Researcher: The target is the acylphosphatase of Aminobacterium colombiense: MKKQVRVLITGHVQGIGFRTSVRRAARRLHVTGWVKNNIDGSVEALFQGELTDVNSLLEWCEKGPFLSCVENVESIWQPLLKEFEDFSIHFE

The starting nanobody, numbered sequentially along its chain, is: QVQLVESGGGLVQPGGRLRLSCAASGFTGGIQLVQWYRQSPGTERELVAAIIIRRGETDYGDSVKGRFTISRDNAKTTVYLEMNSLKPEDTATYYCSAIGKRYEYWGRGTQVTVSS

The two are predicted to dock like this:
């Protein structure tokens, strides 16, 4: 069963390729969804996939890519009502 | 030890009502999400209803929206599914699942049969 989680990542996480790195990691782990920068400086994402793959991606987000300083990764498990076919970067 | 126990299934006529319960125990880090799924023989499990325990936010599958209501009992860590206006196509085994931190747990299921 695929699962869905909404993620909010805070710290020094914008302007350093974080979204591109998340997309690369998500695709490697067969996780679909999206990632975006928020106006307040946080990165927000939605991950869909097998529970173990989504958990691996969450662990990756806690470390973040080189040059990031991840202070917190907040996650909220949600019902999966619509499946995404790929992982995309969203503007807004 | 984590346990989920469903109850309240049974045989009911079309248009009838049932209330399912999902009693959870053994969750040391709390429960984030409880979902009801259903499965008929030869089909895949279908998401029926969900509740985010901390916020009380609910969602429903299209086939049951307006007829089913998911709720929680804060005093007993029990989640309910109130099923109204039941139809033969609602016949299935109903399962509850719960996600705490990083793990998902499933109950054994309870049978609901809607038939004349």
């Amino acid at each position: 069963m695929k699962k869905q989680v909404r993620v909010l990542i805070t710290g020094h996480v914008q302007g350093i390729g974080f979204r591109t790195s998340v997309r690369r990691a998500a695709r490697r782990l067969h996780v679909t969804g999206w990632v975006k920068n928020n106006i307040d400086g946080s990165v927000e994402a939605l991950f869909q996939g097998e529970l173990t793959d989504v958990n691996s991606l969450l662990e990756w987000c806690e470390k973040g890519p080189f040059l990031s300083c991840v202070e917190n990764v907040e996650s909220i498990w949600q019902p999966l009502l619509k499946e995404f076919e790929d992982f995309s970067i969203h503007f807004e | 030890q984590v346990q989920l126990v469903e109850s309240g299934g049974g045989l009911v006529q079309p248009g009838g009502r049932l209330r399912l319960s999902c009693a959870a125990s053994g969750f040391t880090g709390g429960i984030q999400l409880v979902q009801w799924y259903r499965q008929s023989p030869g089909t895949e499990r279908e998401l029926v209803a969900a509740i985010i325990i901390r916020r009380g936010e609910t969602d429903y599958g299209d086939s049951v929206k307006g007829r089913f209501t998911i709720s929680r009992d804060n005093a007993k860590t029990t989640v309910y599914l109130e099923m109204n206006s039941l139809k033969p196509e609602d016949t299935a085994t109903y399962y509850c699942s719960a996600i705490g931190k990083r793990y998902e747990y499933w109950g054994r299921g309870t049978q609901v049969t809607v038939s004349s």

Modeller: Every structure and binding outcome here is predicted by computation, and none is measured.

Researcher: Is mutating the binder with Q32Y and L33D harmful or helpful?

Modeller: Very harmful, by prediction. Both CDR1 residues originally rest against target W77, and L33 also meets Q78. The variant has no dependable docking position. Pressing a charged aspartate against tryptophan may be costly, but the tyrosine could also contribute. The starting sequence remains the working design.

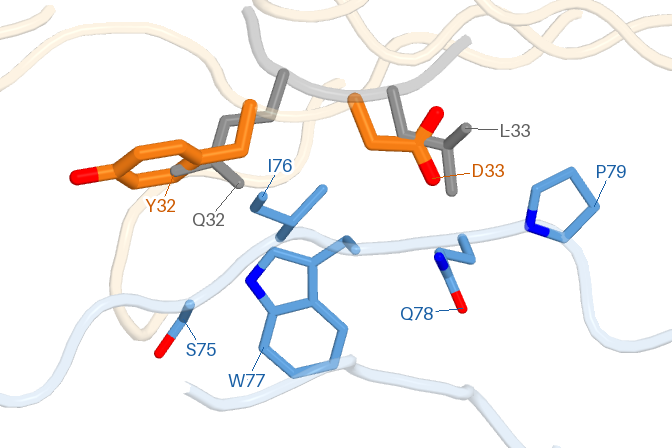
Q32Y and L33D near target W77 and Q78, with old side chains gray, new ones orange and target residues blue. Throughout, dashed lines are the polar contacts of just the one model drawn; the text follows the consensus of the predictions, so the two can differ.

Researcher: Suppose L33V and I99F were present. Would this be a poorer binder?

Modeller: Yes, a far poorer one in the model, so neither is kept. Binder L33 and I99, in CDR3, both lie against target W77. Shrinking one while enlarging the other may upset that fit, but the complex is too uncertain to show which matters.

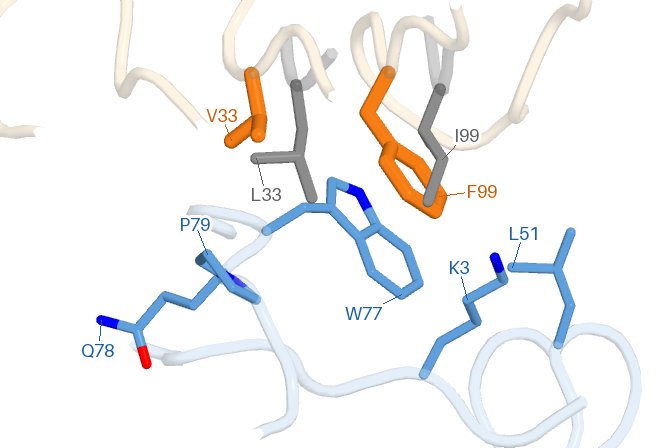
L33V and I99F beside target K3, L51, W77 and Q78.

Researcher: After E104Y, does the binder attach better?

Modeller: No, it is predicted to attach far less well, and the variant is dropped. In CDR3, E104 lies against target K3 and forms a salt bridge with it. Tyrosine is bulkier and uncharged, so it cannot supply that pairing, which probably explains why no convincing complex emerges.

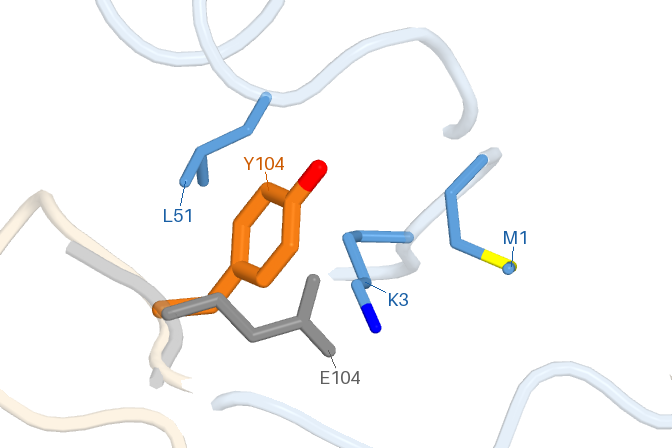
E104Y with target M1, K3 and L51.

Researcher: Good or bad for binding: I52A?

Modeller: Bad, according to the prediction. This CDR2 isoleucine sits against target I76, whereas alanine only grazes W77. Elsewhere, binder Q32 and Q35 gain hydrogen bonds and L33 reaches target P79, but binder L47 and E104 lose packing against P79 and K3. Alanine seems too short to contribute much here, and I52 stays.

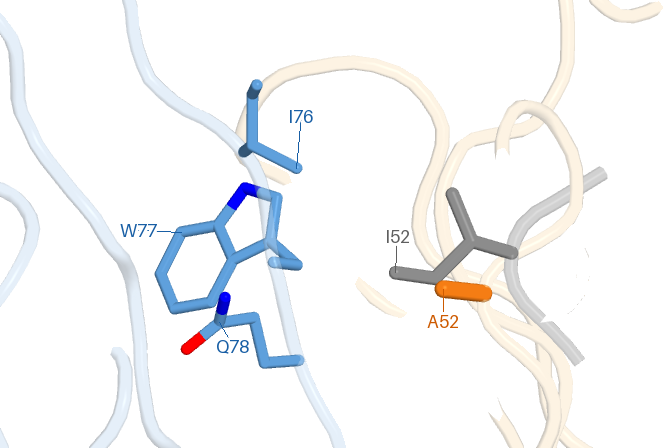
I52A beside target I76, W77 and Q78.

Researcher: True or false: I52F with R102N makes the binder weaker.

Modeller: True, it is expected to be far weaker, and both are discarded. Binder R102, in CDR3, lies along the target helix at N55 and L58, hydrogen-bonds to N55 through its backbone and forms a salt bridge with E62. Asparagine lacks that reach and charge, while phenylalanine may crowd target I76. With no reliable placement, the effects cannot be separated.

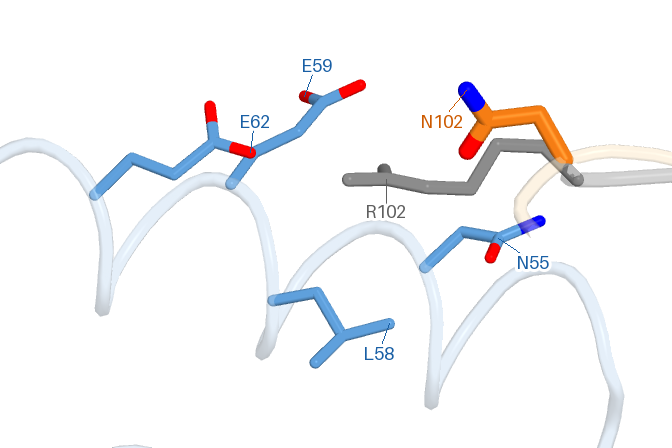
R102N near target N55, L58 and E62, with the variant laid onto the earlier design's pose.

Researcher: Is binding lost with A50V and R102G?

Modeller: Yes, predicted binding falls sharply, and the working design stands. Binder A50, in CDR2, sits against target P79, where a branched valine may not fit. Glycine removes the whole side chain that reaches the target helix and loosens the loop. Either could account for the uncertain docking.

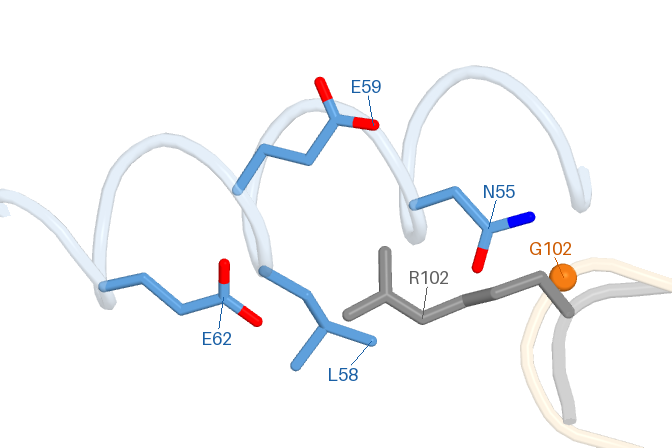
R102G near target N55, L58 and E62, superimposed on the earlier design's pose.

Researcher: Is D59S harmful or helpful?

Modeller: Helpful, the prediction says, and it joins the working design. The CDR2 aspartate presses against target P79 and L81, while serine only brushes them. Binder L47 also loses its packing there, and R102 loses target L58, so the contacts do not explain the gain. Removing a charge from beside a nonpolar loop is one plausible reason.

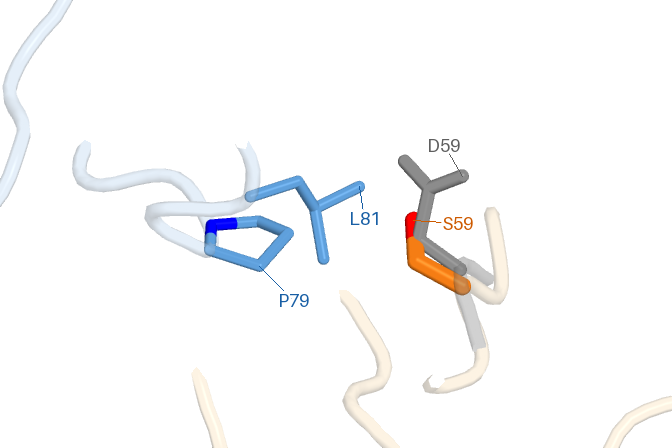
D59S next to target P79 and L81.

Researcher: Suppose K101R were added. Would the binder become poorer?

Modeller: No, it is modelled as about equally good, so K101 stays. Either residue at this CDR3 position hydrogen-bonds to target W77 through its own backbone. Exchanging one long, positive side chain for another leaves that bond intact.

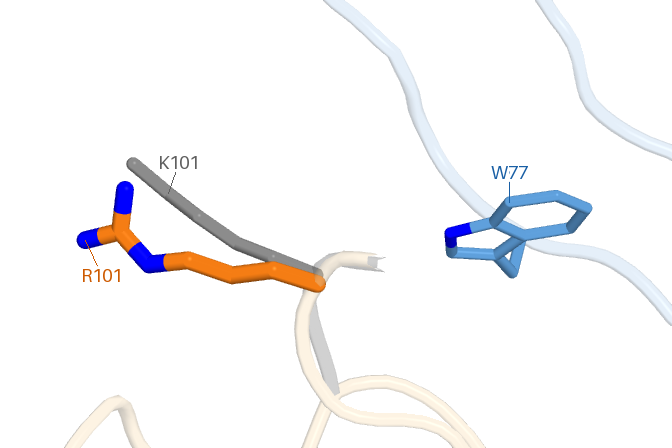
K101R beside target W77.

Researcher: Does the binder attach better after I99Y?

Modeller: No, far less well by prediction, and the mutation is rejected. The isoleucine makes nonpolar contact with target W77, whereas the tyrosine variant cannot be placed with any certainty. The ring may be hard to accommodate in this loop, or its hydroxyl may lack a partner.

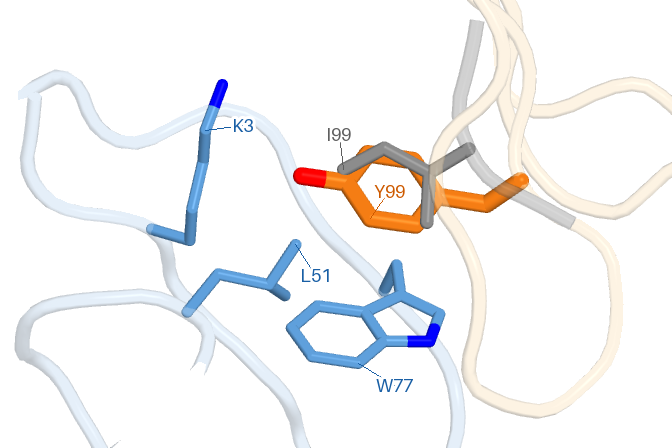
I99Y among target K3, L51 and W77.

Researcher: Good or bad for binding: R102F with Y103A?

Modeller: Bad in the model, so neither is adopted. Binder F102 keeps the backbone bond to target N55 but gives up arginine's packing there and its salt bridges, which in this working design reach E59 and E62. Position 103 only skims target L51 before and after. Binder Q32 and K101 also lose hydrogen bonds to target W77, suggesting that the pair disturbs the wider fit.

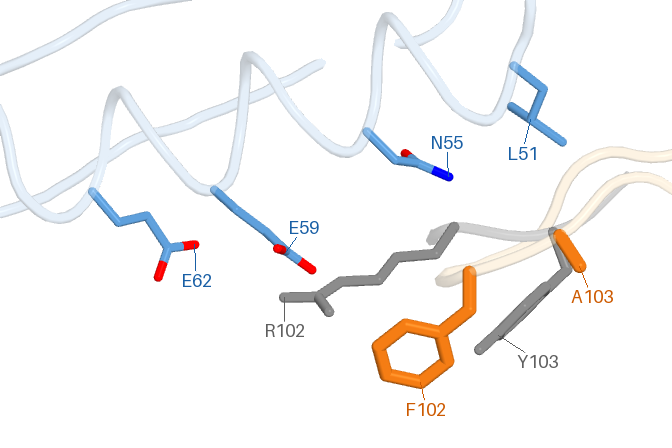
R102F and Y103A facing target L51, N55, E59 and E62.

Researcher: True or false: R102Y alone makes the binder weaker.

Modeller: False; predicted binding hardly shifts, and R102 is retained. Tyrosine preserves the backbone bond to target N55 without the salt bridges, so those appear dispensable here. Binder I52 and I99 gain packing against target I76 and K3, perhaps offsetting that loss and the hydrogen bonds that binder Q32 and Y37 give up.

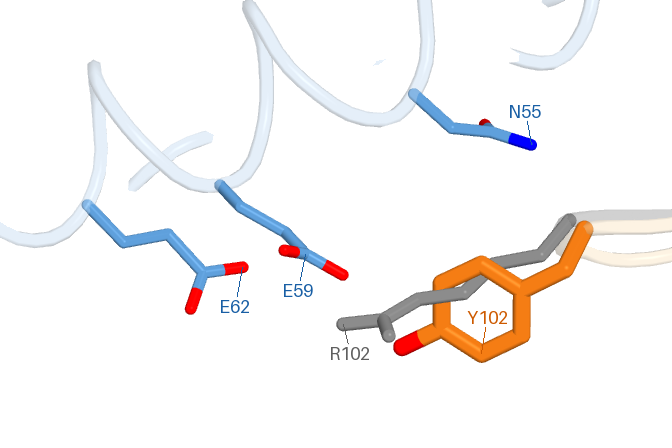
R102Y near target N55, E59 and E62.

Researcher: Is binding lost with I52Q and K101R?

Modeller: No, a gain is predicted, and both enter the working design. Binder I52 has only a glancing contact with target W77 by this point, but glutamine hydrogen-bonds to its backbone. R101 keeps the existing bond to W77. Binder Q32 also bonds to the backbone of target S75, and binder L33 and L47 settle against target P79. Since K101R alone is neutral, glutamine is the likelier cause.

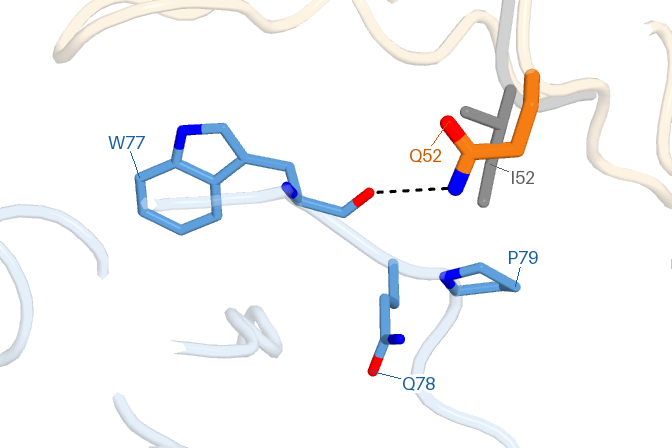
I52Q alongside target W77, Q78 and P79.

Researcher: Are I99F and G100Q together harmful or helpful?

Modeller: Helpful, by prediction, and both are carried forward. Binder F99 extends beyond target W77 to K3 and L51, while Q100 trades glycine's faint contact with W77 for nothing consistent. Binder Q32 loses its bond to target S75, and R45 slips off target M1. The ring plausibly fills a nonpolar patch. Yet I99F fares badly alongside L33V, as does I99Y in an earlier design, so the benefit may depend on Q100 or other neighbors.

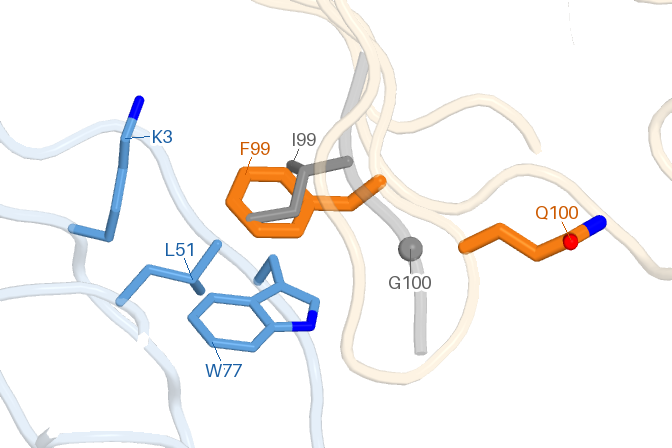
I99F and G100Q by target K3, L51 and W77.

Researcher: Suppose A50S and E104T were present. Would the binder become poorer?

Modeller: Yes, much poorer in the prediction, and both are set aside. Serine brings a hydroxyl to the nonpolar contact with target P79, and threonine cannot form the salt bridge with target K3. No trustworthy complex results. The latter change echoes E104Y, though serine may share the blame.

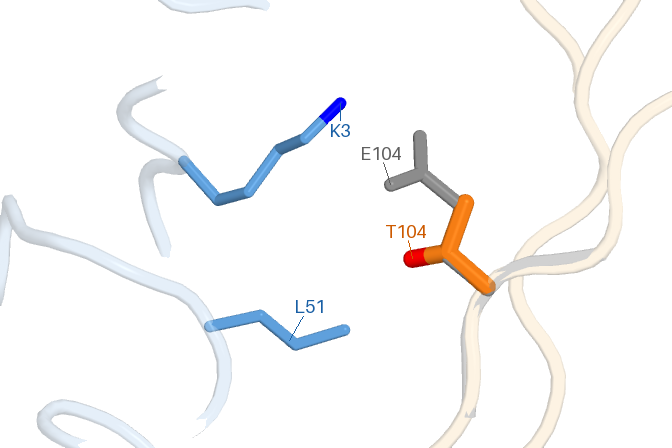
E104T near target K3 and L51, overlaid on the earlier design's pose.

Researcher: After Q52K, does the binder attach better?

Modeller: No, it is expected to attach less well, so Q52 stays. Lysine loses the hydrogen bond to the backbone of target W77 and only loosely meets W77 and Q78. Binder R45 regains target M1, apparently without compensating. This suggests that glutamine's amide suits the exposed strand better than a long, charged side chain.

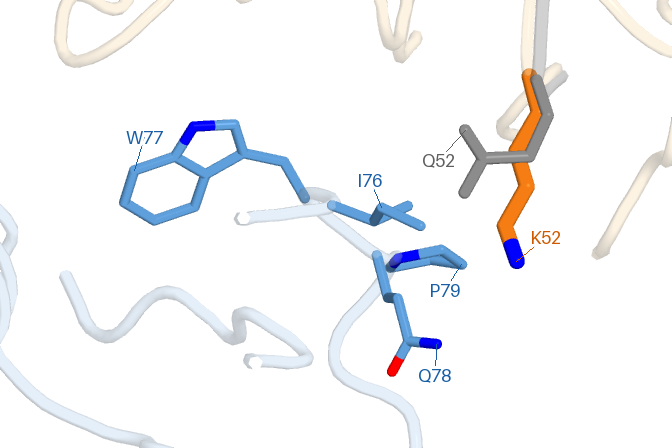
Q52K next to target I76, W77, Q78 and P79.

Researcher: Good or bad for binding: R102F with E104G?

Modeller: Very bad, as modelled, and the working design is unchanged. The pair removes the side chains that form salt bridges with target E62 and K3, and the docking becomes unreliable. An earlier variant with F102 still docks, whereas none lacking E104 docks convincingly, so I suspect the glycine more.

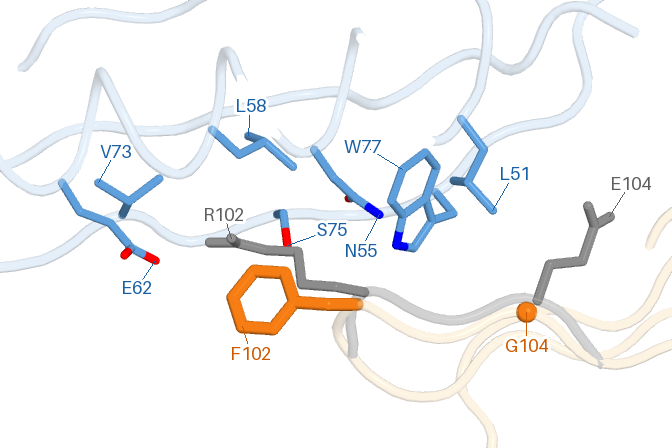
R102F and E104G near target L51, N55, E62 and W77, laid onto the earlier design's pose.

Researcher: True or false: F99I with R102H makes the binder weaker.

Modeller: True, predicted binding weakens, so F99 and R102 remain. Isoleucine keeps target W77 but no longer reaches K3 or L51. Histidine retains the backbone bond to target N55 without arginine's packing or its salt bridge to E62. Binder L33 also leaves target P79, while R45 returns to M1. Both mutations shed contacts, so either could be responsible.

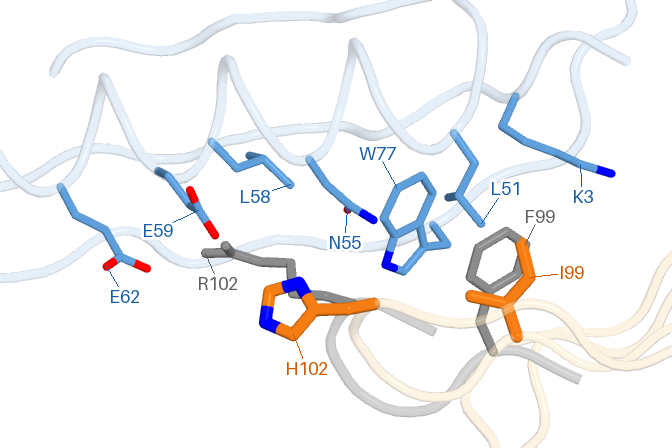
F99I and R102H with target K3, L51, N55, L58, E62 and W77.

Researcher: Is binding lost with Q32Y and L33W?

Modeller: Yes, predicted binding declines, and neither is kept. Binder Y32 rests against target I76, which glutamine only grazes. W33 keeps target Q78 and P79 but loses W77, and binder Q52 loses its bond to the W77 backbone. The larger rings may push the binder off that residue.

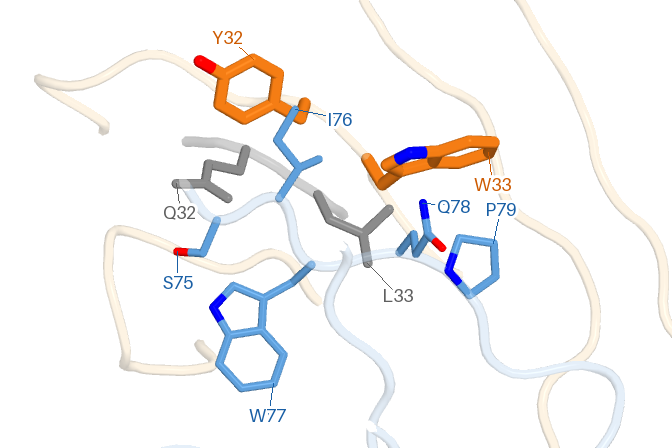
Q32Y and L33W along target S75 through P79.

Researcher: Which design is best overall?

Modeller: The one carrying I52Q, D59S, I99F, G100Q and K101R, with a confidently modelled interface and far better predicted binding than the start. Its sequence is: QVQLVESGGGLVQPGGRLRLSCAASGFTGGIQLVQWYRQSPGTERELVAAIQIRRGETSYGDSVKGRFTISRDNAKTTVYLEMNSLKPEDTATYYCSAFQRRYEYWGRGTQVTVSS

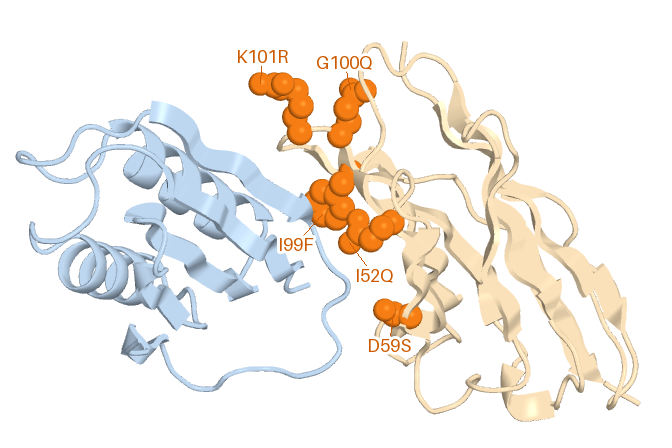
The final complex, with the target pale blue, the binder pale orange and side chains that differ from the start as orange spheres.

Researcher: What does this target want from a binder?

Modeller: The predictions favor close contact around target W77: leucine at binder position 33, glutamine at 52 to bond with the target backbone, and a backbone bond from 101, whether lysine or arginine. Phenylalanine at 99, in the company of Q100, extends this patch to target K3 and L51.

They also favor glutamate at binder 104 opposite target K3, with framework Y37 bonding to K3 and joining W106 against target M1. The target's P79 and L81 loop appears to suit nonpolar L47 and A50 and a small, uncharged residue at 59. Binder 102 supplies a backbone bond to target N55; arginine adds a salt bridge, though tyrosine does about as well where it is tried.

The predictions disfavor replacing E104 with an uncharged residue, alanine or lysine at 52, and tyrosine at 99. Changes at 32, 33 and 50, and small residues at 102, also fare poorly, but these appear only in pairs, so their individual costs remain uncertain.